The surface this antibody Fv covers on its target, a YlxR domain-containing protein from Propionibacteriaceae, has two parts. One is a patch where a short strand meets cysteines and histidines, and the other is a helical stretch rich in arginine. The light chain (LC) lies mainly over the first and the heavy chain (HC) over the second.

Target sequence: MNPQRTCIGCRAVDDQTTLVRLVRQGVTVVDGTSPRLPGRGAYVHSHCLELAERRHAIRRAFGPGAELDPAARSVILRSGS

Starting antibody: VH: DVQLKQSGPGLVQPSQSLSITCTVSGFSPTDYEDHWVRQSPGKGLEWLGVIYDEGNKEYNAAFISRLTISKDNSKSQVFFKMNSLQANDTGIYYCGREVLERNKEYWGQGTSVTVSS VL: DIQMTQTTSSLSASLGDRVTISCRASQDIFKLVNWYQQKPDGTVKLLIYYANRLQSGVPSRFSGSGSGTDYSLTISNLEQEDIATYFCQQMRSSPYTFGGGTKLEIK

Computed backbone of the complex, before any changes:
Amino acid sequence: MNPQRTCIGCRAVDDQTTLVRLVRQGVTVVDGTSPRLPGRGAYVHSHCLELAERRHAIRRAFGPGAELDPAARSVILRSGS
Amino acid sequence: DVQLKQSGPGLVQPSQSLSITCTVSGFSPTDYEDHWVRQSPGKGLEWLGVIYDEGNKEYNAAFISRLTISKDNSKSQVFFKMNSLQANDTGIYYCGREVLERNKEYWGQGTSVTVSS
Amino acid sequence: DIQMTQTTSSLSASLGDRVTISCRASQDIFKLVNWYQQKPDGTVKLLIYYANRLQSGVPSRFSGSGSGTDYSLTISNLEQEDIATYFCQQMRSSPYTFGGGTKLEIK
Repeated sequence: MNPQRTCIGCRAVDDQTTLVRLVRQGVTVVDGTSPRLPGRGAYVHSHCLELAERRHAIRRAFGPGAELDPAARSVILRSGS
Repeated sequence: DVQLKQSGPGLVQPSQSLSITCTVSGFSPTDYEDHWVRQSPGKGLEWLGVIYDEGNKEYNAAFISRLTISKDNSKSQVFFKMNSLQANDTGIYYCGREVLERNKEYWGQGTSVTVSS
Repeated sequence: DIQMTQTTSSLSASLGDRVTISCRASQDIFKLVNWYQQKPDGTVKLLIYYANRLQSGVPSRFSGSGSGTDYSLTISNLEQEDIATYFCQQMRSSPYTFGGGTKLEIK
């Protein structure tokens, strides 16, 4: 059984394999799913990224100053549309 | 446990403003968002807007010109104000809080509003 | 705006029955749907979120299903307290619109 994680957008629990893993590197949050990057992760469905942004969930997960890398954001949004 | 209590007038004259206060008790909120919804005979349930715990707001575009949502965290209160009411604004107005830490949603008892001619 | 349609506006059923209430979105909402119960006294409760996740404290006889544009709420072993109107709401994009509701009555 795969690890279960909460999507920070919709708050539903789901298999980690269905979620994008976000990781903070400095002030920038990046996609750390594949290859798996070290550090504390937060998880989001690709189709929930905009909801997560409206809820300020990235800042809640990673603290002040954390912002999603625009290139990563664009890739994730294409996957969730 | 979290409870939402709504207050405000039940009868409003046309073109007047509606003000509703939603008072939250039983919890010290950190990560939450407060939604406003109304129910009318002609249009059923309508989402009106949201205020986030950080203070940012989002309004239904149909109401943005006459709706203001605000809050006072020191009093645990959320405020709803809608201007220029008309007869079709008659309905029941609800506040609802989603508490993200608990992944749980709580609703006020509703405020029945009648706009009489 | 995303429109939510509940084609059945009212439904009568017997105690112990299994009932299913349908909701259709005007576009894919990626399971971002809530189901609400409104009792006759006006009390509103969230039952289901993300199409099939049960809100804590909600009886397990309630369940949700669906994907894409088609979603449903199922109540098994119907009880007297289930007399209510049931609404779906999409959470995909603002404004977060509701279906027209399905009123459930017990024969």

All structures here are computed, and each change in binding is a model's prediction rather than a measurement. Numbering is sequential along each chain, and residues without an HC or LC label belong to the target. Each step is compared with the parent, the best design up to that point.

Step 1 is HC Tyr32Arg/LC Tyr50Arg. HC Tyr32, in CDR-H1, only grazes Arg60, while LC Tyr50, in CDR-L2, lies against Cys10, Ala12 and His45 and hydrogen-bonds to His45 and His47. The predicted effect is a far looser hold on the target. The model cannot place the variant reliably, so there are no new contacts to read. Losing the LC tyrosine's interactions and bringing positive charge toward a basic surface could both contribute.

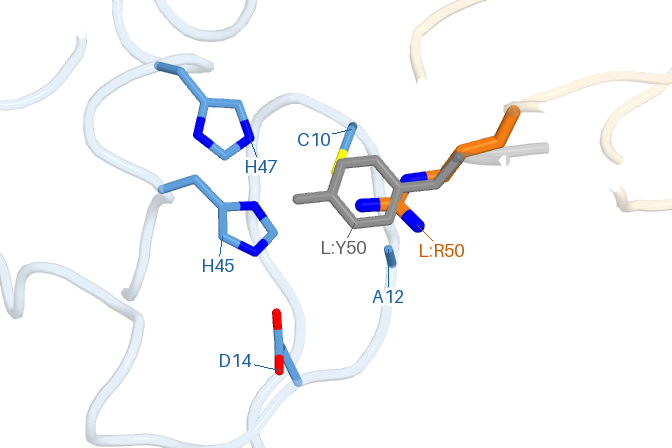
LC Tyr50Arg beside Cys10, Ala12, His45 and His47, with the old side chain in gray, the new one in orange and target residues in blue. The close-ups each come from a single predicted structure, whose polar contacts are dashed; only those that persist from model to model count as bonds in the text.

Step 2 is HC Asp31Thr/LC Tyr50Glu. HC Asp31, in CDR-H1, rests on Arg60 and forms a salt bridge with it, and LC Tyr50 holds the cysteine and histidine patch. Predicted binding is severely impaired, again without a dependable structure. An acid at LC 50 fares no better than a base, which suggests that the missing ring matters more than the charge, though the HC substitution may share the blame.

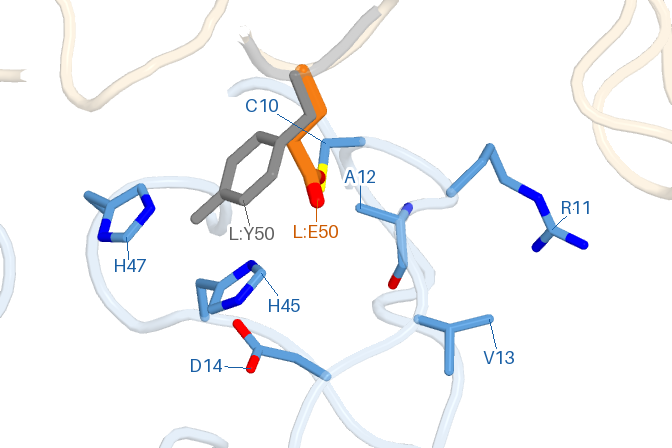
LC Tyr50Glu, overlaid on the parent's pose, near Cys10, Ala12, His45 and His47.

Step 3 moves to CDR-L1 with LC Phe30Tyr/LC Leu32Ile. LC Phe30 leans on His47, and LC Leu32 on Cys48. Compared with the parent, the pair is expected to bind much more loosely, and its placement is uncertain. Both substitutions look conservative, but an added hydroxyl or a shifted branch point may be enough to spoil a close fit.

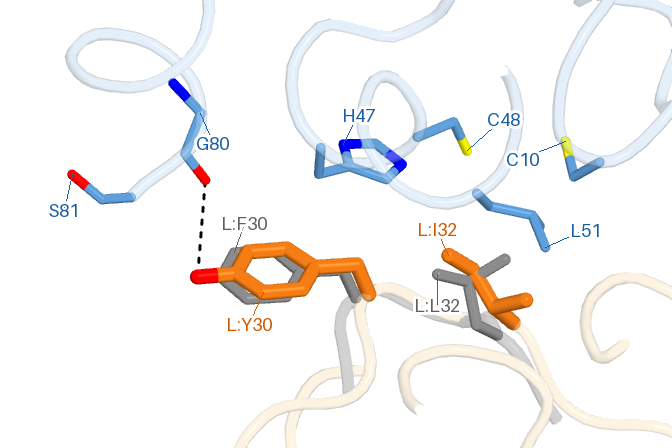
LC Phe30Tyr and LC Leu32Ile with Cys10, His47, Cys48 and Leu51.

Step 4 is HC Asp53Tyr/LC Tyr50Ser, replacing a CDR-H2 salt bridge to Arg60 and the ring that reaches His45 and His47. The modelled hold is looser. HC Tyr53 finds no lasting partner, and LC Ser50 merely brushes Cys10 and Ala12. Nearby, LC Arg53 loses its contact with Ala12 and its hydrogen bond to the Val13 backbone. Serine keeps a hydroxyl but is probably too short to bring it to the histidines.

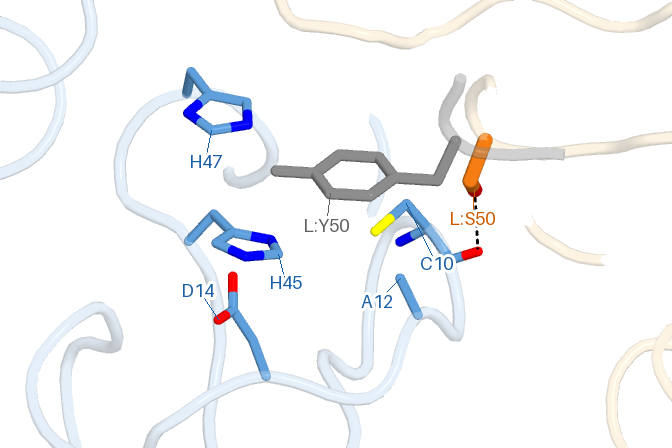
LC Tyr50Ser with Cys10, Ala12, His45 and His47.

Step 5 is HC Tyr52Glu/LC Tyr50Ile. HC Tyr52, in CDR-H2, lies across Arg54, Arg55 and His56, and LC Tyr50 spans Cys10, Ala12 and the histidines. Binding is predicted to be impaired. HC Glu52 makes a salt bridge with Arg60, and HC Glu33 gains one with Arg54, but LC Ile50 touches only Ala12. A hydrophobic side chain without the tyrosine's reach and hydroxyl seems a poor replacement, and its cost may mask any benefit from the new acid.

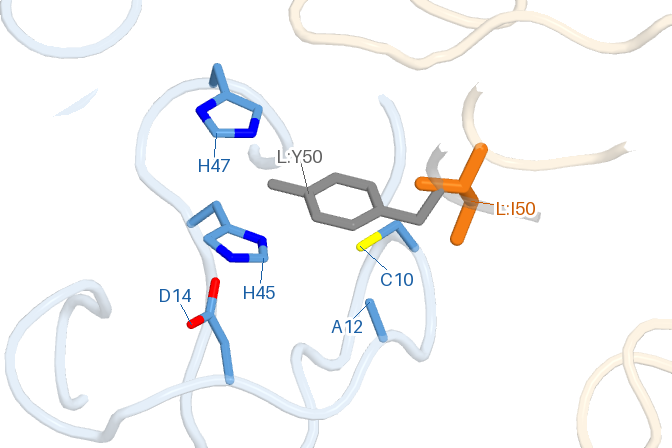
LC Tyr50Ile with Cys10, Ala12, His45 and His47.

Step 6 is LC Tyr50Gln/LC Tyr96Ser. Besides the histidine contacts of LC Tyr50, this removes the hydrogen bond from LC Tyr96, in CDR-L3, to Arg54. The computed result is much looser binding than the parent's. LC Gln50 touches Ala12 and hydrogen-bonds to the Cys10 backbone, while LC Ser96 makes no steady contact. The light chain gives up polar links to both parts of the site, which plausibly explains the size of the loss.

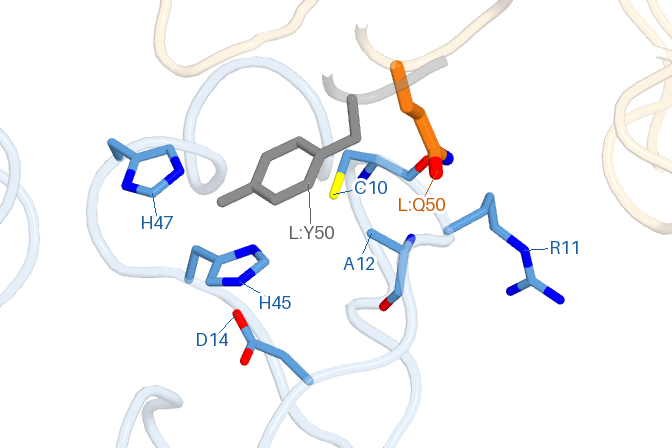
LC Tyr50Gln with Cys10, Ala12, His45 and His47.

Step 7 is LC Phe30Leu, replacing the ring that rests on His47. The predicted hold becomes far looser, and the model settles on no reliable complex. Because the substitution stands alone, the loss belongs to this position. Hydrophobicity is evidently not enough, and the flat face of phenylalanine may be what suits the histidine ring.

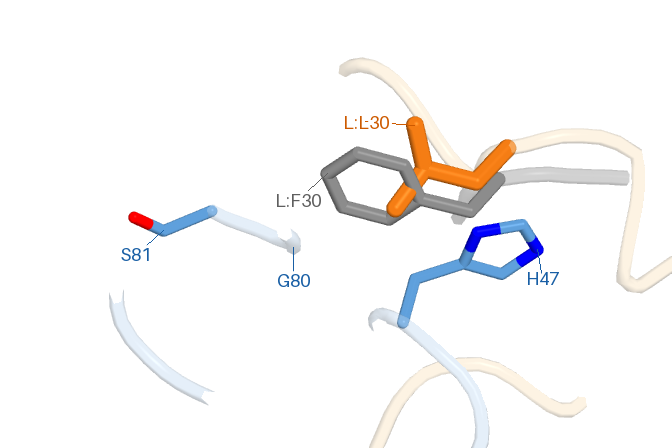
LC Phe30Leu beside His47, Gly80 and Ser81.

Step 8 is HC Asp31Tyr/LC Leu32His. The aspartate pairs with Arg60, and the leucine touches Cys48. Predicted binding is improved, and this variant becomes the parent. HC Tyr31 lies against Arg55 and Arg60 and hydrogen-bonds to the Arg55 backbone. LC His32 contacts Cys10 and His47, hydrogen-bonding to the latter, while HC Tyr52 and HC Asn56 gain hydrogen bonds to Arg54. Arginine offers a broad surface as well as a charge, so a ring can plausibly repay a lost salt bridge. Either substitution, or both, may supply the gain.

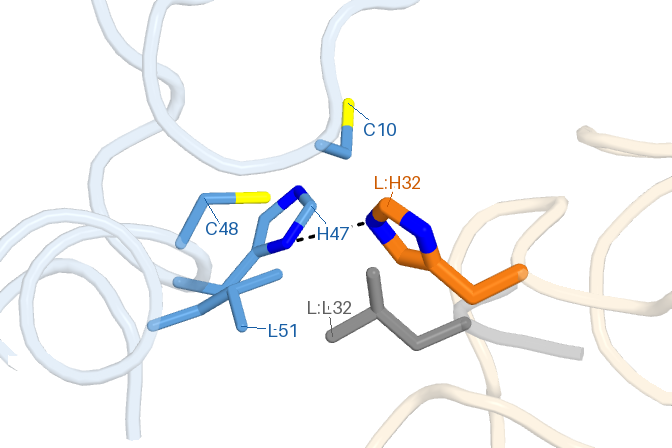
LC Leu32His with Cys10, His47, Cys48 and Leu51.

Step 9 is HC Tyr52Met/LC Phe30Gln. HC Tyr52 now sits against Arg54 and Arg55 with a hydrogen bond to Arg54, and LC Phe30 still covers His47. Against the new parent, the pair is expected to bind far more loosely, and no trustworthy structure emerges. Given step 7, losing LC Phe30 could be explanation enough, so we learn little about the methionine.

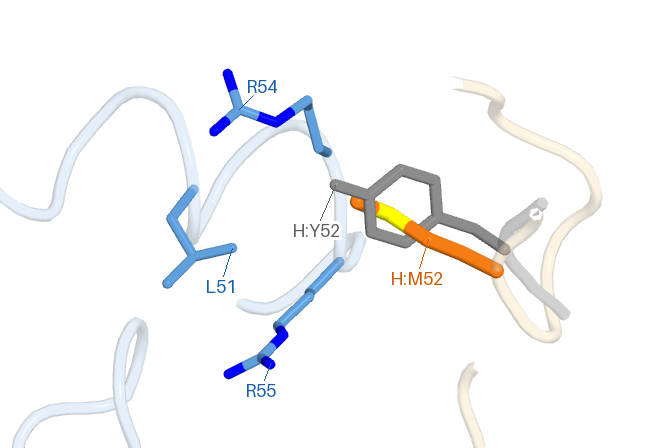
HC Tyr52Met, overlaid on the parent's pose, near Leu51, Arg54 and Arg55.

Step 10 is HC Glu54Asp/LC Phe30Tyr. In this parent HC Glu54, in CDR-H2, touches His56 and forms a salt bridge with Arg59, while LC Phe30 meets His47. The modelled hold is much looser, with the placement again unresolved. LC Phe30Tyr also features in the large loss of step 3, so the suspicion is that this position accepts not even an extra hydroxyl, although neither step isolates it.

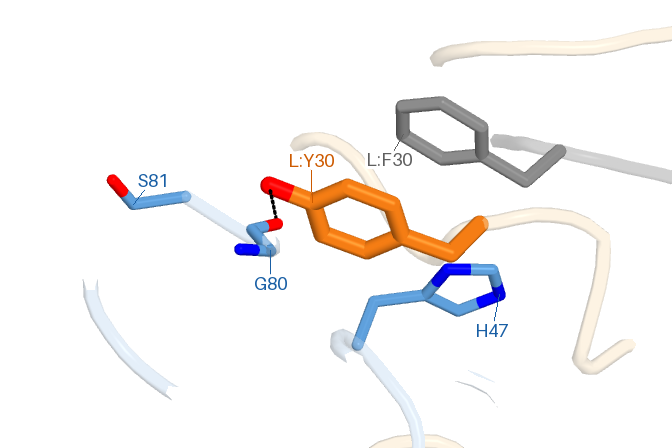
LC Phe30Tyr beside His47, Gly80 and Ser81.

Step 11 is HC Glu54Leu, replacing the same acid that reaches His56 and Arg59. Binding is predicted to improve, and the leucine is carried forward in a new parent. It keeps the His56 contact and gives up the salt bridge, so the contacts alone do not explain the gain. Perhaps the glutamate's charge costs more, beside the acidic HC Asp53, than the bridge returns.

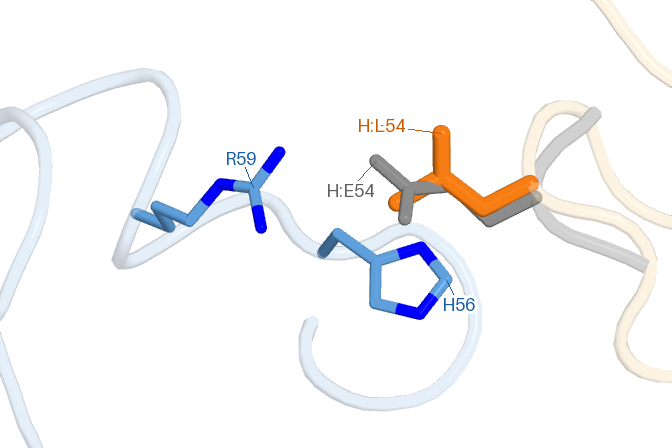
HC Glu54Leu with His56 and Arg59.

Step 12 is HC Leu54Gly/LC Arg92Lys. The leucine rests on His56, and the arginine, in CDR-L3, only skims His47 and Gly80. Relative to the parent, computed binding is about equivalent, and the parent stays. HC Gly54 scarcely reaches His56, while LC Lys92 settles against His47. Unless the two effects cancel, this suggests that step 11 owes more to removing the acid than to adding leucine's bulk.

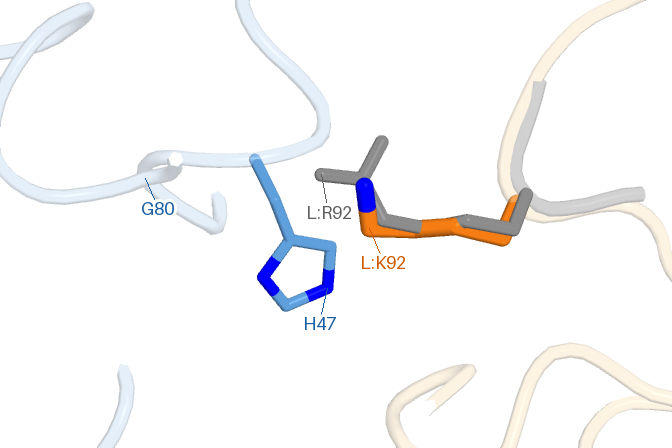
LC Arg92Lys with His47 and Gly80.

Step 13 is HC Tyr52Asp/LC His32Met. The tyrosine contacts Arg54 and Arg55, the histidine contacts Cys10 and His47, and each makes a hydrogen bond. The predicted hold is tighter, and both substitutions pass into the parent. HC Asp52 forms a salt bridge with Arg60, HC Glu33 gains one with Arg54, and HC Val50 comes against Arg54, although HC Tyr31 lets go of Arg55. LC Met32 stretches across His47, Cys48 and Leu51. An acid among arginines and a flexible nonpolar chain along the helix both make chemical sense, and their shares cannot be separated. The similar salt bridges in step 5 hint that LC Tyr50Ile was the liability there.

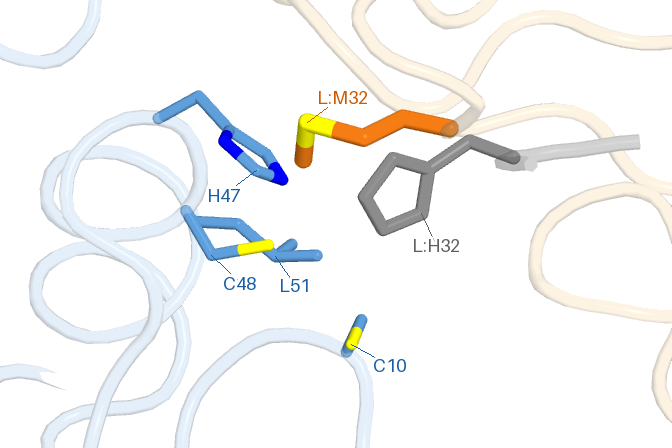
LC His32Met with Cys10, His47, Cys48 and Leu51.

Step 14 is HC Leu100Tyr/LC Tyr50Asn. HC Leu100, in CDR-H3, lies against Arg11 and Arg55 and makes a backbone hydrogen bond to Arg11, and LC Tyr50 retains its original contacts. Predicted binding is greatly impaired. HC Tyr100 still touches Arg11 but loses that bond and the Arg55 contact, and HC Asn103 loses its bond to the Arg11 backbone. LC Asn50 reaches only the Cys10 backbone. Both chains thus appear to slacken their grip around the target's strand.

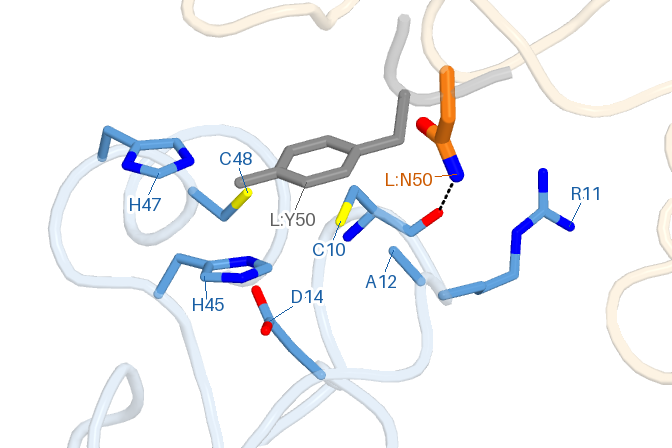
LC Tyr50Asn with Cys10, Arg11, Ala12, His45 and His47.

Step 15 is HC Glu33Trp/HC Asp52Ala. HC Glu33, in CDR-H1, forms salt bridges with Arg54 and Arg55, as HC Asp52 does with Arg60. The variant is expected to bind more loosely than the parent. HC Trp33 spreads over Leu51, Arg54 and Arg55, and HC Ala52 has no stable contact. HC Glu58 picks up a salt bridge with Arg54, but neither this nor the added packing seems to make up for the lost acids.

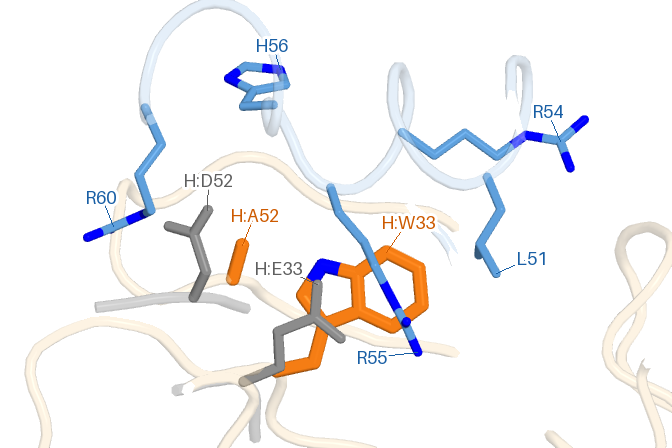
HC Glu33Trp and HC Asp52Ala with Leu51, Arg54, Arg55 and Arg60.

Step 16 is LC Arg92Lys on its own. In this parent the arginine hydrogen-bonds to the backbones of His47 and Gly80. The modelled hold is neither clearly tighter nor looser, and the arginine stays. LC Lys92 forms a salt bridge with Glu50 instead, apparently an even trade that agrees with step 12.

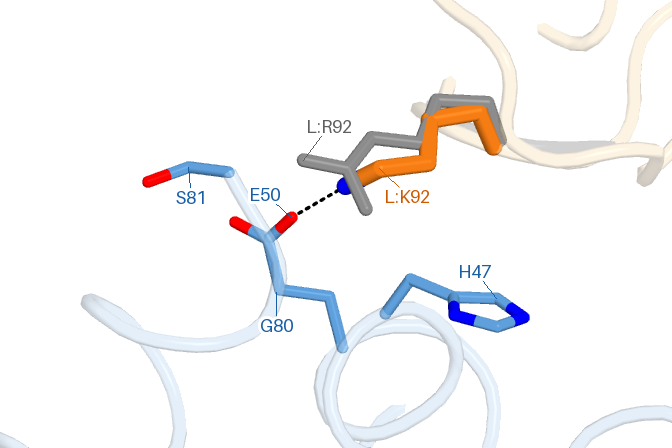
LC Arg92Lys with His47, Glu50, Gly80 and Ser81.

The best design overall is that of step 13, which differs from the start by HC Asp31Tyr/HC Tyr52Asp/HC Glu54Leu/LC Leu32Met. It is predicted to bind far better than the starting antibody, and its interface is modelled with confidence.

Final antibody: VH: DVQLKQSGPGLVQPSQSLSITCTVSGFSPTYYEDHWVRQSPGKGLEWLGVIDDLGNKEYNAAFISRLTISKDNSKSQVFFKMNSLQANDTGIYYCGREVLERNKEYWGQGTSVTVSS VL: DIQMTQTTSSLSASLGDRVTISCRASQDIFKMVNWYQQKPDGTVKLLIYYANRLQSGVPSRFSGSGSGTDYSLTISNLEQEDIATYFCQQMRSSPYTFGGGTKLEIK

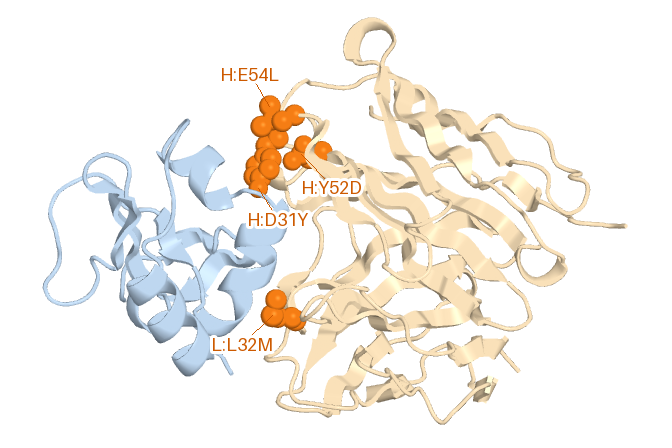
The whole final complex, with the target in pale blue, the binder in pale orange and the side chains that differ from the start as orange spheres.

On the cysteine and histidine patch, the predictions favor keeping LC Phe30 against His47 and LC Tyr50 across Cys10, Ala12, His45 and His47. Every variant that replaces either ring fares worse, although only LC Phe30Leu is tested alone. At LC 32 they favor a side chain that reaches His47, with methionine in the best design extending to Cys48 and Leu51. LC 92 accepts arginine or lysine.

On the arginine-rich stretch, the predictions favor acids at HC 33, 52 and 53 to meet Arg54, Arg55 and Arg60, with tyrosine at HC 31 lying against Arg60 and an uncharged residue at HC 54. HC Leu100 at Arg11 and LC Tyr96 at Arg54 also look worth keeping, though that evidence comes from paired substitutions. What the predictions discourage is replacing LC Phe30 or LC Tyr50, even with something similar, trading the central acids for bulk, and assuming that every salt bridge to this basic surface helps.